Designing a minibinder for uridine phosphorylase

The target is uridine phosphorylase from Caldisphaera.

Target sequence: MKKVYHLDADEVPNRVIIMGDPQRVINLSLLLENPVEISKSRNLFIYKGYYNNKEVALASHGIGGPSAAIVIEELIKLGANVLIRLGTVGSLKKEIDVGDVIIPTGASYWHGGAGLGMYFNNICPPTNPSYDLVYDLIKEINNNQIRYHVGSIFSSDSFYAEKDYIDILIKLNFIGIEMECATLFAISNLRGVKSACSLVTSNNLIKGTKGDYNDVVKRIAKIILNVITSN

Starting binder: GDDDDDEQLAKFREFLKDFIQVNRDELKEAIKEIAKDSKDSEKLKKKLDNPEDFVDSFSDEQAKELKELFNNFDDFTFESLALLLLKMA

Here is the predicted structure of the unmutated complex.
Amino acid sequence: MKKVYHLDADEVPNRVIIMGDPQRVINLSLLLENPVEISKSRNLFIYKGYYNNKEVALASHGIGGPSAAIVIEELIKLGANVLIRLGTVGSLKKEIDVGDVIIPTGASYWHGGAGLGMYFNNICPPTNPSYDLVYDLIKEINNNQIRYHVGSIFSSDSFYAEKDYIDILIKLNFIGIEMECATLFAISNLRGVKSACSLVTSNNLIKGTKGDYNDVVKRIAKIILNVITSN
Amino acid sequence: GDDDDDEQLAKFREFLKDFIQVNRDELKEAIKEIAKDSKDSEKLKKKLDNPEDFVDSFSDEQAKELKELFNNFDDFTFESLALLLLKMA
Repeated sequence: MKKVYHLDADEVPNRVIIMGDPQRVINLSLLLENPVEISKSRNLFIYKGYYNNKEVALASHGIGGPSAAIVIEELIKLGANVLIRLGTVGSLKKEIDVGDVIIPTGASYWHGGAGLGMYFNNICPPTNPSYDLVYDLIKEINNNQIRYHVGSIFSSDSFYAEKDYIDILIKLNFIGIEMECATLFAISNLRGVKSACSLVTSNNLIKGTKGDYNDVVKRIAKIILNVITSN
Repeated sequence: GDDDDDEQLAKFREFLKDFIQVNRDELKEAIKEIAKDSKDSEKLKKKLDNPEDFVDSFSDEQAKELKELFNNFDDFTFESLALLLLKMA
């Protein structure tokens, strides 16, 4: 009898890095010692291995709050208690360039959205990361001389409808827009587990710039691995 | 032991199948850069369309050589993988 319905694994390491793209999961698993596939159904890949002599998993969560909610819930049921999302983000600030990192201190989402609409019985959930993880991420990022920014982000449900809301999101002082951090934060807080996001800026929505950020993704993956294995 | 080494090689073969499947376009581009439109290039590109059969066709020695390439992640390139696969073909 399976513990969960969508992931193939019977258990996972307590330390998990999640990301939307299954290609990134597979490629970054090369950073782990002795990587092994433990889930693949529906392209919900999980690879586990060792980093700094501690067991870690890399897991894909797909696109959007409903998919992320399923994967986050199932990872927690399978033993995860620290979840860090490595993702990409669109910048809503002129000064936040492609390749800069955003470490959110909170995430807003569309009312009833983010896969959260049926969870909280009309109570607006807390959508904050774990302070200790944010502190450790910033400290490690500084030690590696990566430009970073801290602030509030918006987790959108509707990639193609976002254009109509960019001006108001800027006016409301969001620094970035992506699609899954609010889901992660809210569900993690509900289930009493730790979470954070580390987001690489893929484009600047004010300047209209985009560029190659793959080297930064690799550097941030190593930073997240150091943070999640430092205890 | 030898049983532990065999298990690790089997796990690497499964990883390599996944890796080729998700990086097929990048690997085909690297092969094109190295070998242009040669018969070896076209033959290898076709094999990449079925990663399961392609990886299953490797000897244990070939799989170990490929595994060594992946152990050096910071030095890894699609060109280095393409060169090795062309040599094995």

Every structure and binding outcome here is computed, not measured.

Problem: The starting binder is the first baseline. Its Q8 grazes target N34, V22 meets target Q23 and I26, and D74 forms a salt bridge with target K222. Does Q8R/V22A/D74V move predicted binding up, down or nowhere?

Solution: Far down, with no reliable pose. Lost packing or charge pairing could be responsible, but this candidate cannot separate them.

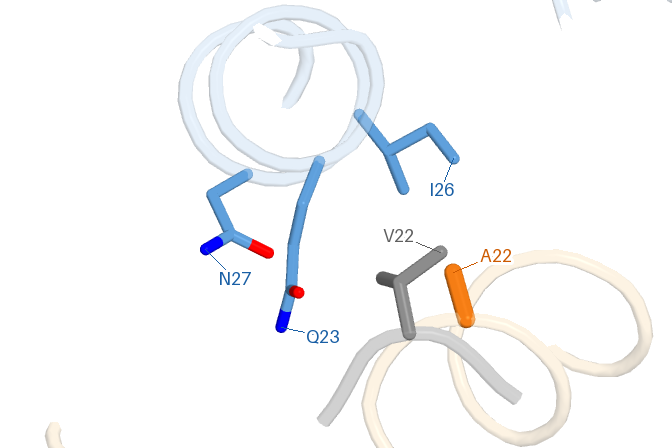
V22A beside target Q23, I26 and N27, with the old side chain gray, the new one orange and the target blue. Each close-up shows one of several predicted models, with close polar atoms joined by dashes; a bond that most other predictions lack is treated as absent in the text.

Problem: Binder D18 touches target I26, hydrogen-bonds to Y47 and pairs with K40. F19 rests on target I26 and N27, and D74 pairs with K222. Does D18V/F19M/D74F help or hurt in the model?

Solution: It hurts badly, leaving the binder's placement uncertain. Greasy side chains cannot replace either aspartate's salt bridge, which may contribute.

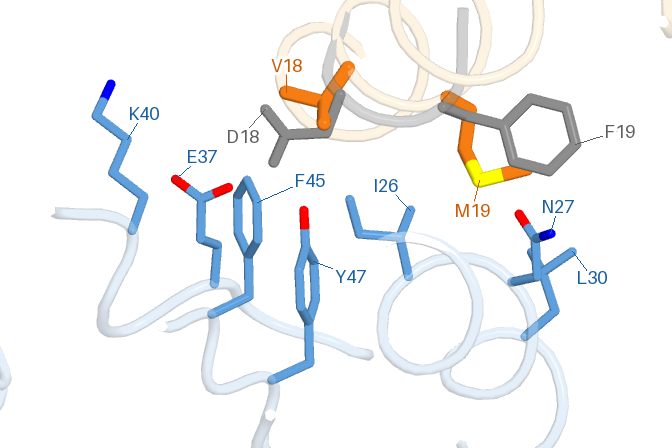
D18V/F19M near target I26, N27, K40 and Y47.

Problem: Binder F15 lies against target I26, L30 and Y47, D18 engages K40 and Y47, and F73 covers L30 and L31. Briefly: F15H/D18E/F73D and predicted binding?

Solution: Severely impaired, with no dependable pose. Polar replacements for both phenylalanines probably suit the target's hydrophobic patch poorly.

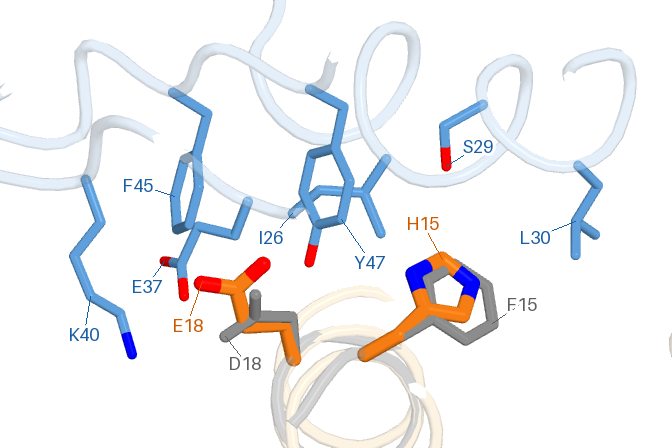
F15H/D18E overlaid on the baseline pose, near target L30, K40 and Y47.

Problem: Binder K11 touches target V36, F19 meets I26 and N27, and N23 hydrogen-bonds to Q23 and N27. Is K11F/F19H/N23I expected to retain less affinity than the baseline?

Solution: Yes, far less, and no convincing complex emerges. Isoleucine cannot make asparagine's side-chain hydrogen bonds and histidine is more polar than phenylalanine, so either might matter.

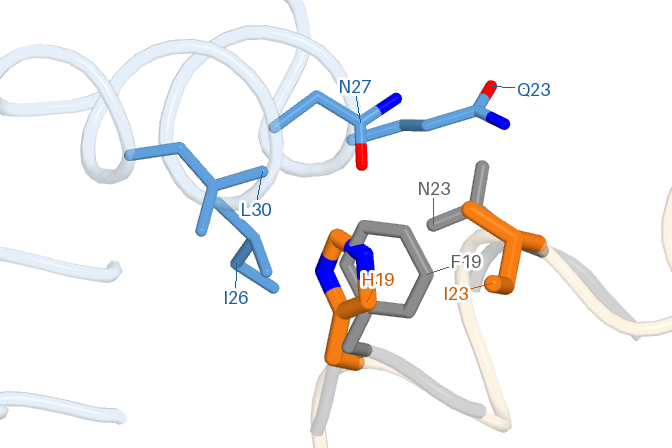
F19H/N23I overlaid on the baseline pose, near target Q23, I26 and N27.

Problem: Binder F15 and D18 both touch target I26 and Y47, and D18 also pairs with K40. Should I worry about F15M/D18E?

Solution: Yes, predicted binding worsens sharply and the pose is unreliable. Both swaps preserve general chemistry, suggesting that shape or reach matters here.

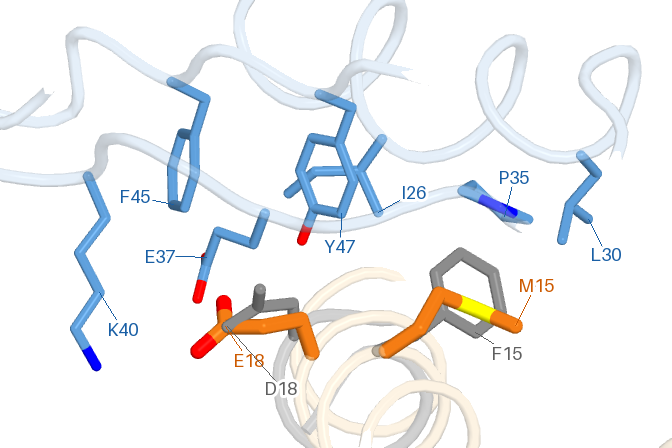
F15M/D18E near target I26, L30, K40 and Y47.

Problem: Binder K11 rests against target V36. With K11N, is predicted binding up, down or flat?

Solution: Far up, and this becomes the baseline. N11 still touches target V36, while binder F73 gains target L28. A shorter, uncharged side chain may seat more easily beside valine, though the contacts hardly explain so large a gain.

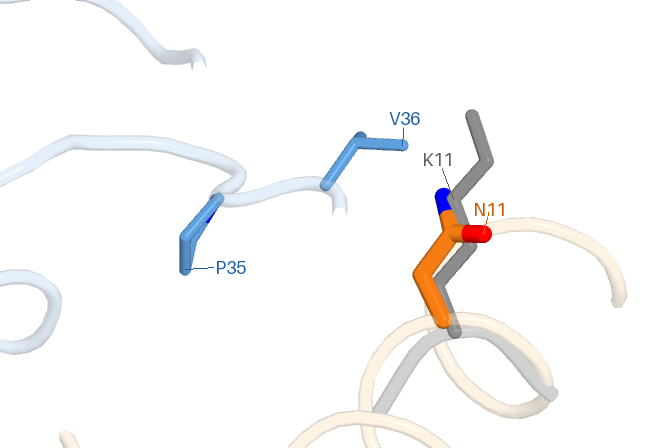
K11N beside target P35 and V36.

Problem: Binder F15 sits on target I26, L30 and Y47, and E26 hydrogen-bonds to Q23. F73 now spans target L28, L30, L31, K218 and K222. Is F15W/E26K/F73R predicted to help or hurt?

Solution: It hurts greatly. W15 hydrogen-bonds to target S29 and touches L30, P35 and Y47, but K26 has no steady partner and R73 keeps only L30. Binder K67 gains a hydrogen bond to target N34, while F19 loses target I26 and N23 loses its bond to Q23. The new bonds apparently cannot offset the lost packing and weakened hold on Q23.

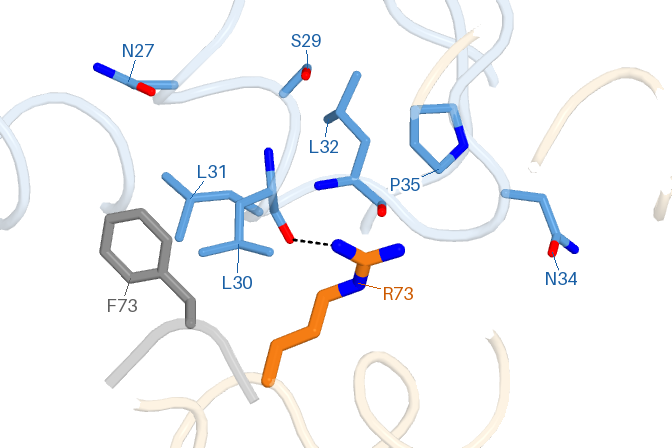
F73R near target L30, L31 and L32.

Problem: Binder F15 contacts target I26, L30 and Y47, V22 meets Q23 and I26, and F70 touches L30. What does F15L/V22A/F70M do to modelled binding?

Solution: It improves it, and all three swaps carry forward. L15 fits against target L30, P35 and Y47, A22 keeps the backbone hydrogen bond to Q23 but releases I26, and M70 stays on L30. Binder F19 gains target L30 as F73 leaves L28. Smaller hydrophobic side chains may settle better around L30, though no swap earns individual credit.

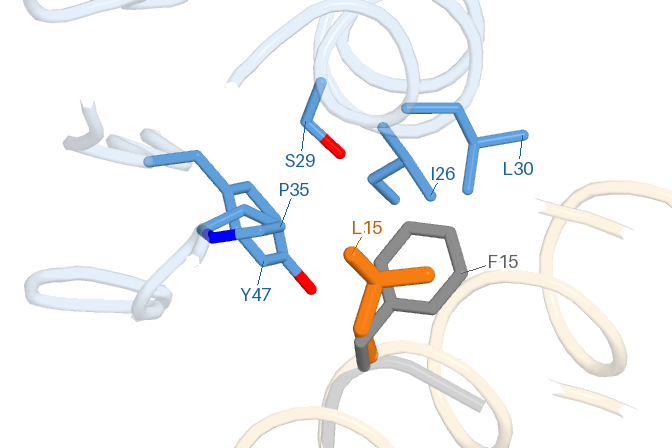
F15L among target I26, L30, P35 and Y47.

Problem: Binder A22 touches target Q23 and shares a backbone hydrogen bond with it. Does A22Q lower predicted affinity?

Solution: No, it stays about the same, and the baseline keeps alanine. Q22 makes the same contacts. Alanine, valine and glutamine all support that bond, so side-chain identity seems secondary here.

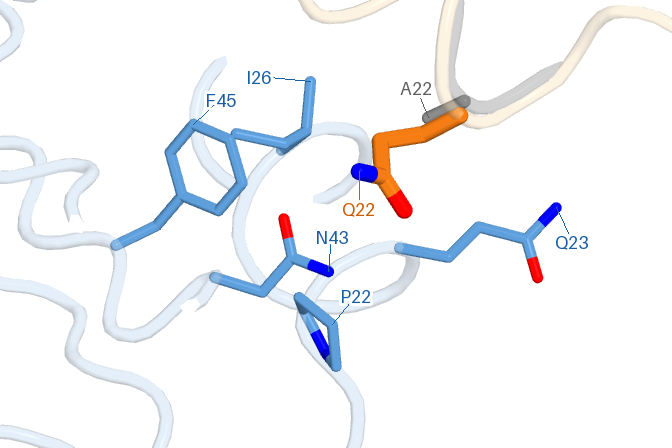
A22Q near target P22, Q23 and I26.

Problem: Binder L15, M70 and F76 all touch target L30, with L15 also reaching P35 and Y47. Is L15Y/M70K/F76R cause for concern?

Solution: Yes, predicted binding falls steeply, without a trustworthy pose. Crowding a leucine with positive charges and a bulkier ring plausibly disrupts the hydrophobic cluster.

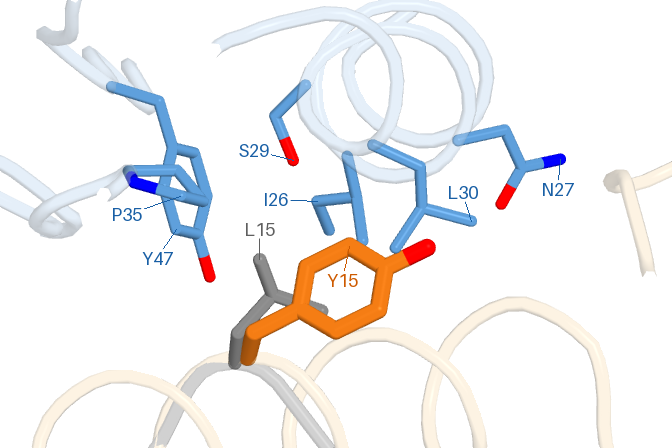
L15Y overlaid on the baseline pose, near target L30, P35 and Y47.

Problem: Binder A63 and N71, both in the fourth helix, have no steady target contacts. Does A63V/N71Q send predicted binding up, down or nowhere?

Solution: Up, and both swaps join the baseline. V63 still lacks a steady contact, but Q71 hydrogen-bonds to the backbone of target L30 and L32. Binder F12 gains target L30, and E14 takes over from D18 in pairing with target K40. Glutamine's extra reach is a plausible cause, although V63 could act indirectly.

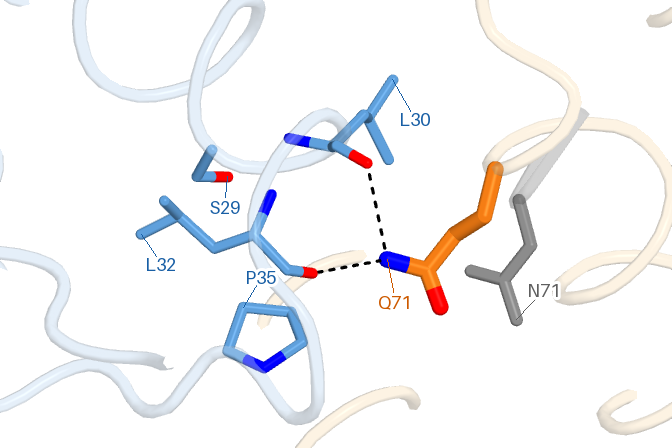
N71Q near target S29, L30, L32 and P35.

Problem: Binder L15 contacts target L30, P35 and Y47, A22 meets Q23, and D74 pairs with K222. Does L15P/A22V/D74N help or hurt predicted binding?

Solution: It hurts heavily. V22 regains target I26, but P15 loses L30 and N74 loses the salt bridge. Binder N11 trades target V36 for a hydrogen bond to N34, while Q8 loses its bond to N34 and E14 its pairing with K40. Proline may distort the first helix, which would fit these shifts along it.

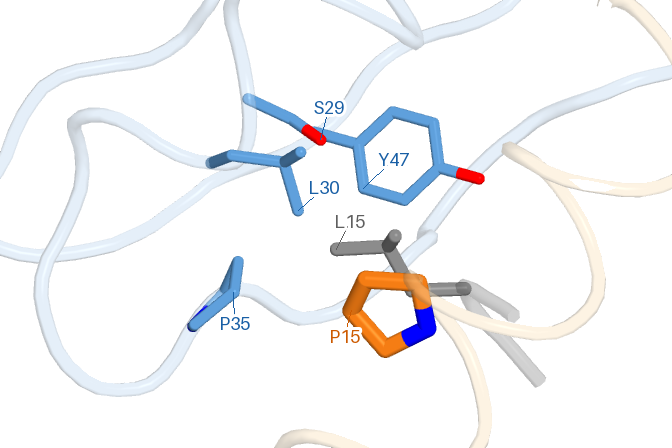
L15P near target S29, L30, P35 and Y47.

Problem: Binder Q8 now leans on target N34 and hydrogen-bonds to it. Briefly: Q8R and predicted binding?

Solution: Essentially no effect, so Q8 stays. R8 touches target N34 without the hydrogen bond, suggesting that bond is dispensable.

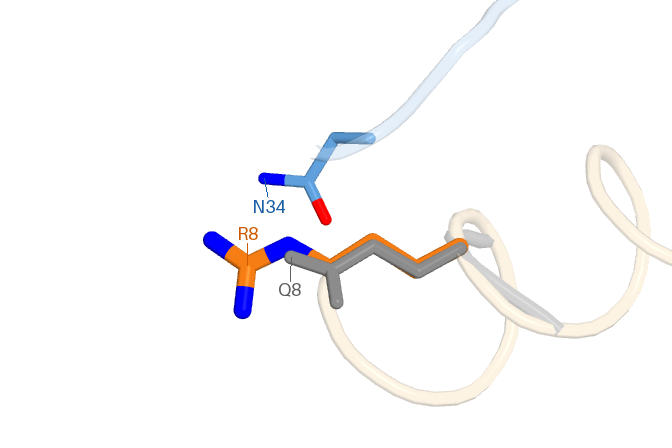
Q8R beside target N34.

Problem: Binder Q8 bonds to target N34, and D74 pairs with target K222. Is Q8R/D74V expected to retain less affinity than the baseline?

Solution: Yes, it retains less. R8 still touches target N34, but V74 has no steady partner. Binder E14 also loses its bridge to target K40, and F73 slips off L30. Since Q8R alone is neutral, D74V is the likely cause, perhaps because the salt bridge steadies the loop carrying F73.

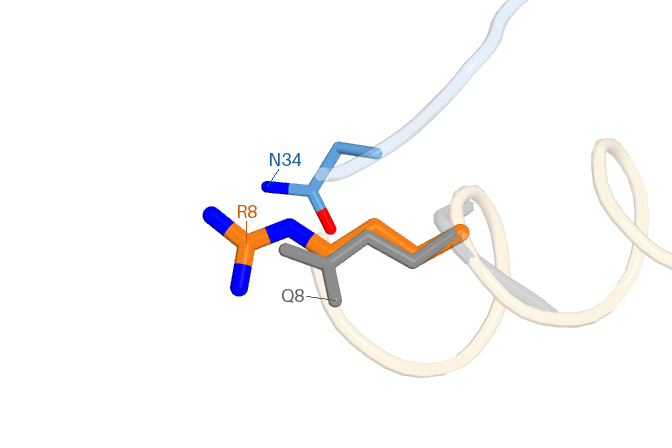
Q8R, from the Q8R/D74V candidate, beside target N34.

Problem: Binder E14 pairs with target K40 but also lies against the like-charged E37. Should I worry about E14T?

Solution: No, predicted binding barely changes, and the baseline stands. T14 keeps only the contact with target E37. Losing an attraction and a repulsion together may roughly cancel.

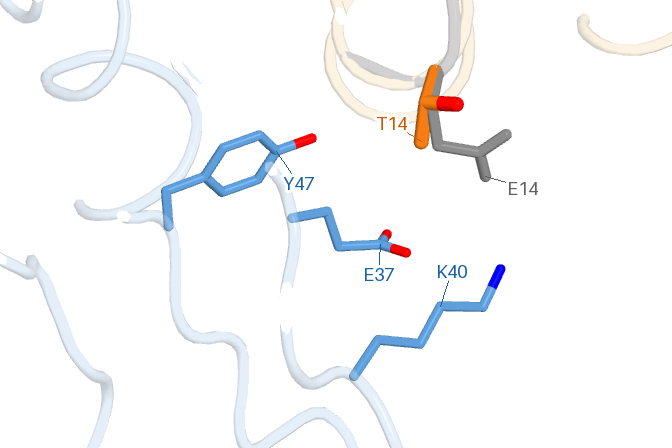
E14T near target E37, K40 and Y47.

The best design carries K11N/F15L/V22A/A63V/F70M/N71Q. It has a confidently modelled interface and is predicted to bind far better than the start.

Final binder: GDDDDDEQLANFRELLKDFIQANRDELKEAIKEIAKDSKDSEKLKKKLDNPEDFVDSFSDEQVKELKELMQNFDDFTFESLALLLLKMA

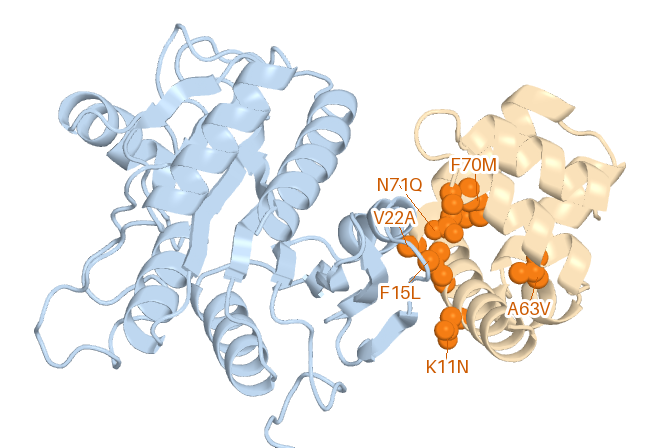
The final complex, with the target pale blue, the binder pale orange and side chains that differ from the start as orange spheres.

The predictions favor a hydrophobic cluster around target L30, supplied by binder F12, L15, F19, M70, F73 and F76. Around it they favor polar partners: binder D18 for target Y47, N23 and E26 for target Q23, Q71 for the target backbone at L30 and L32, and an acidic D74 for target K222. Asparagine at binder position 11, beside target V36, gives the clearest single gain, while positions 8, 14 and 22 tolerate some change.

The predictions argue against charges in the cluster, proline in the first helix and removing the charge at binder position 74. Replacing binder D18, or putting a large ring back at position 15, also looks risky, though those swaps appear only in combinations.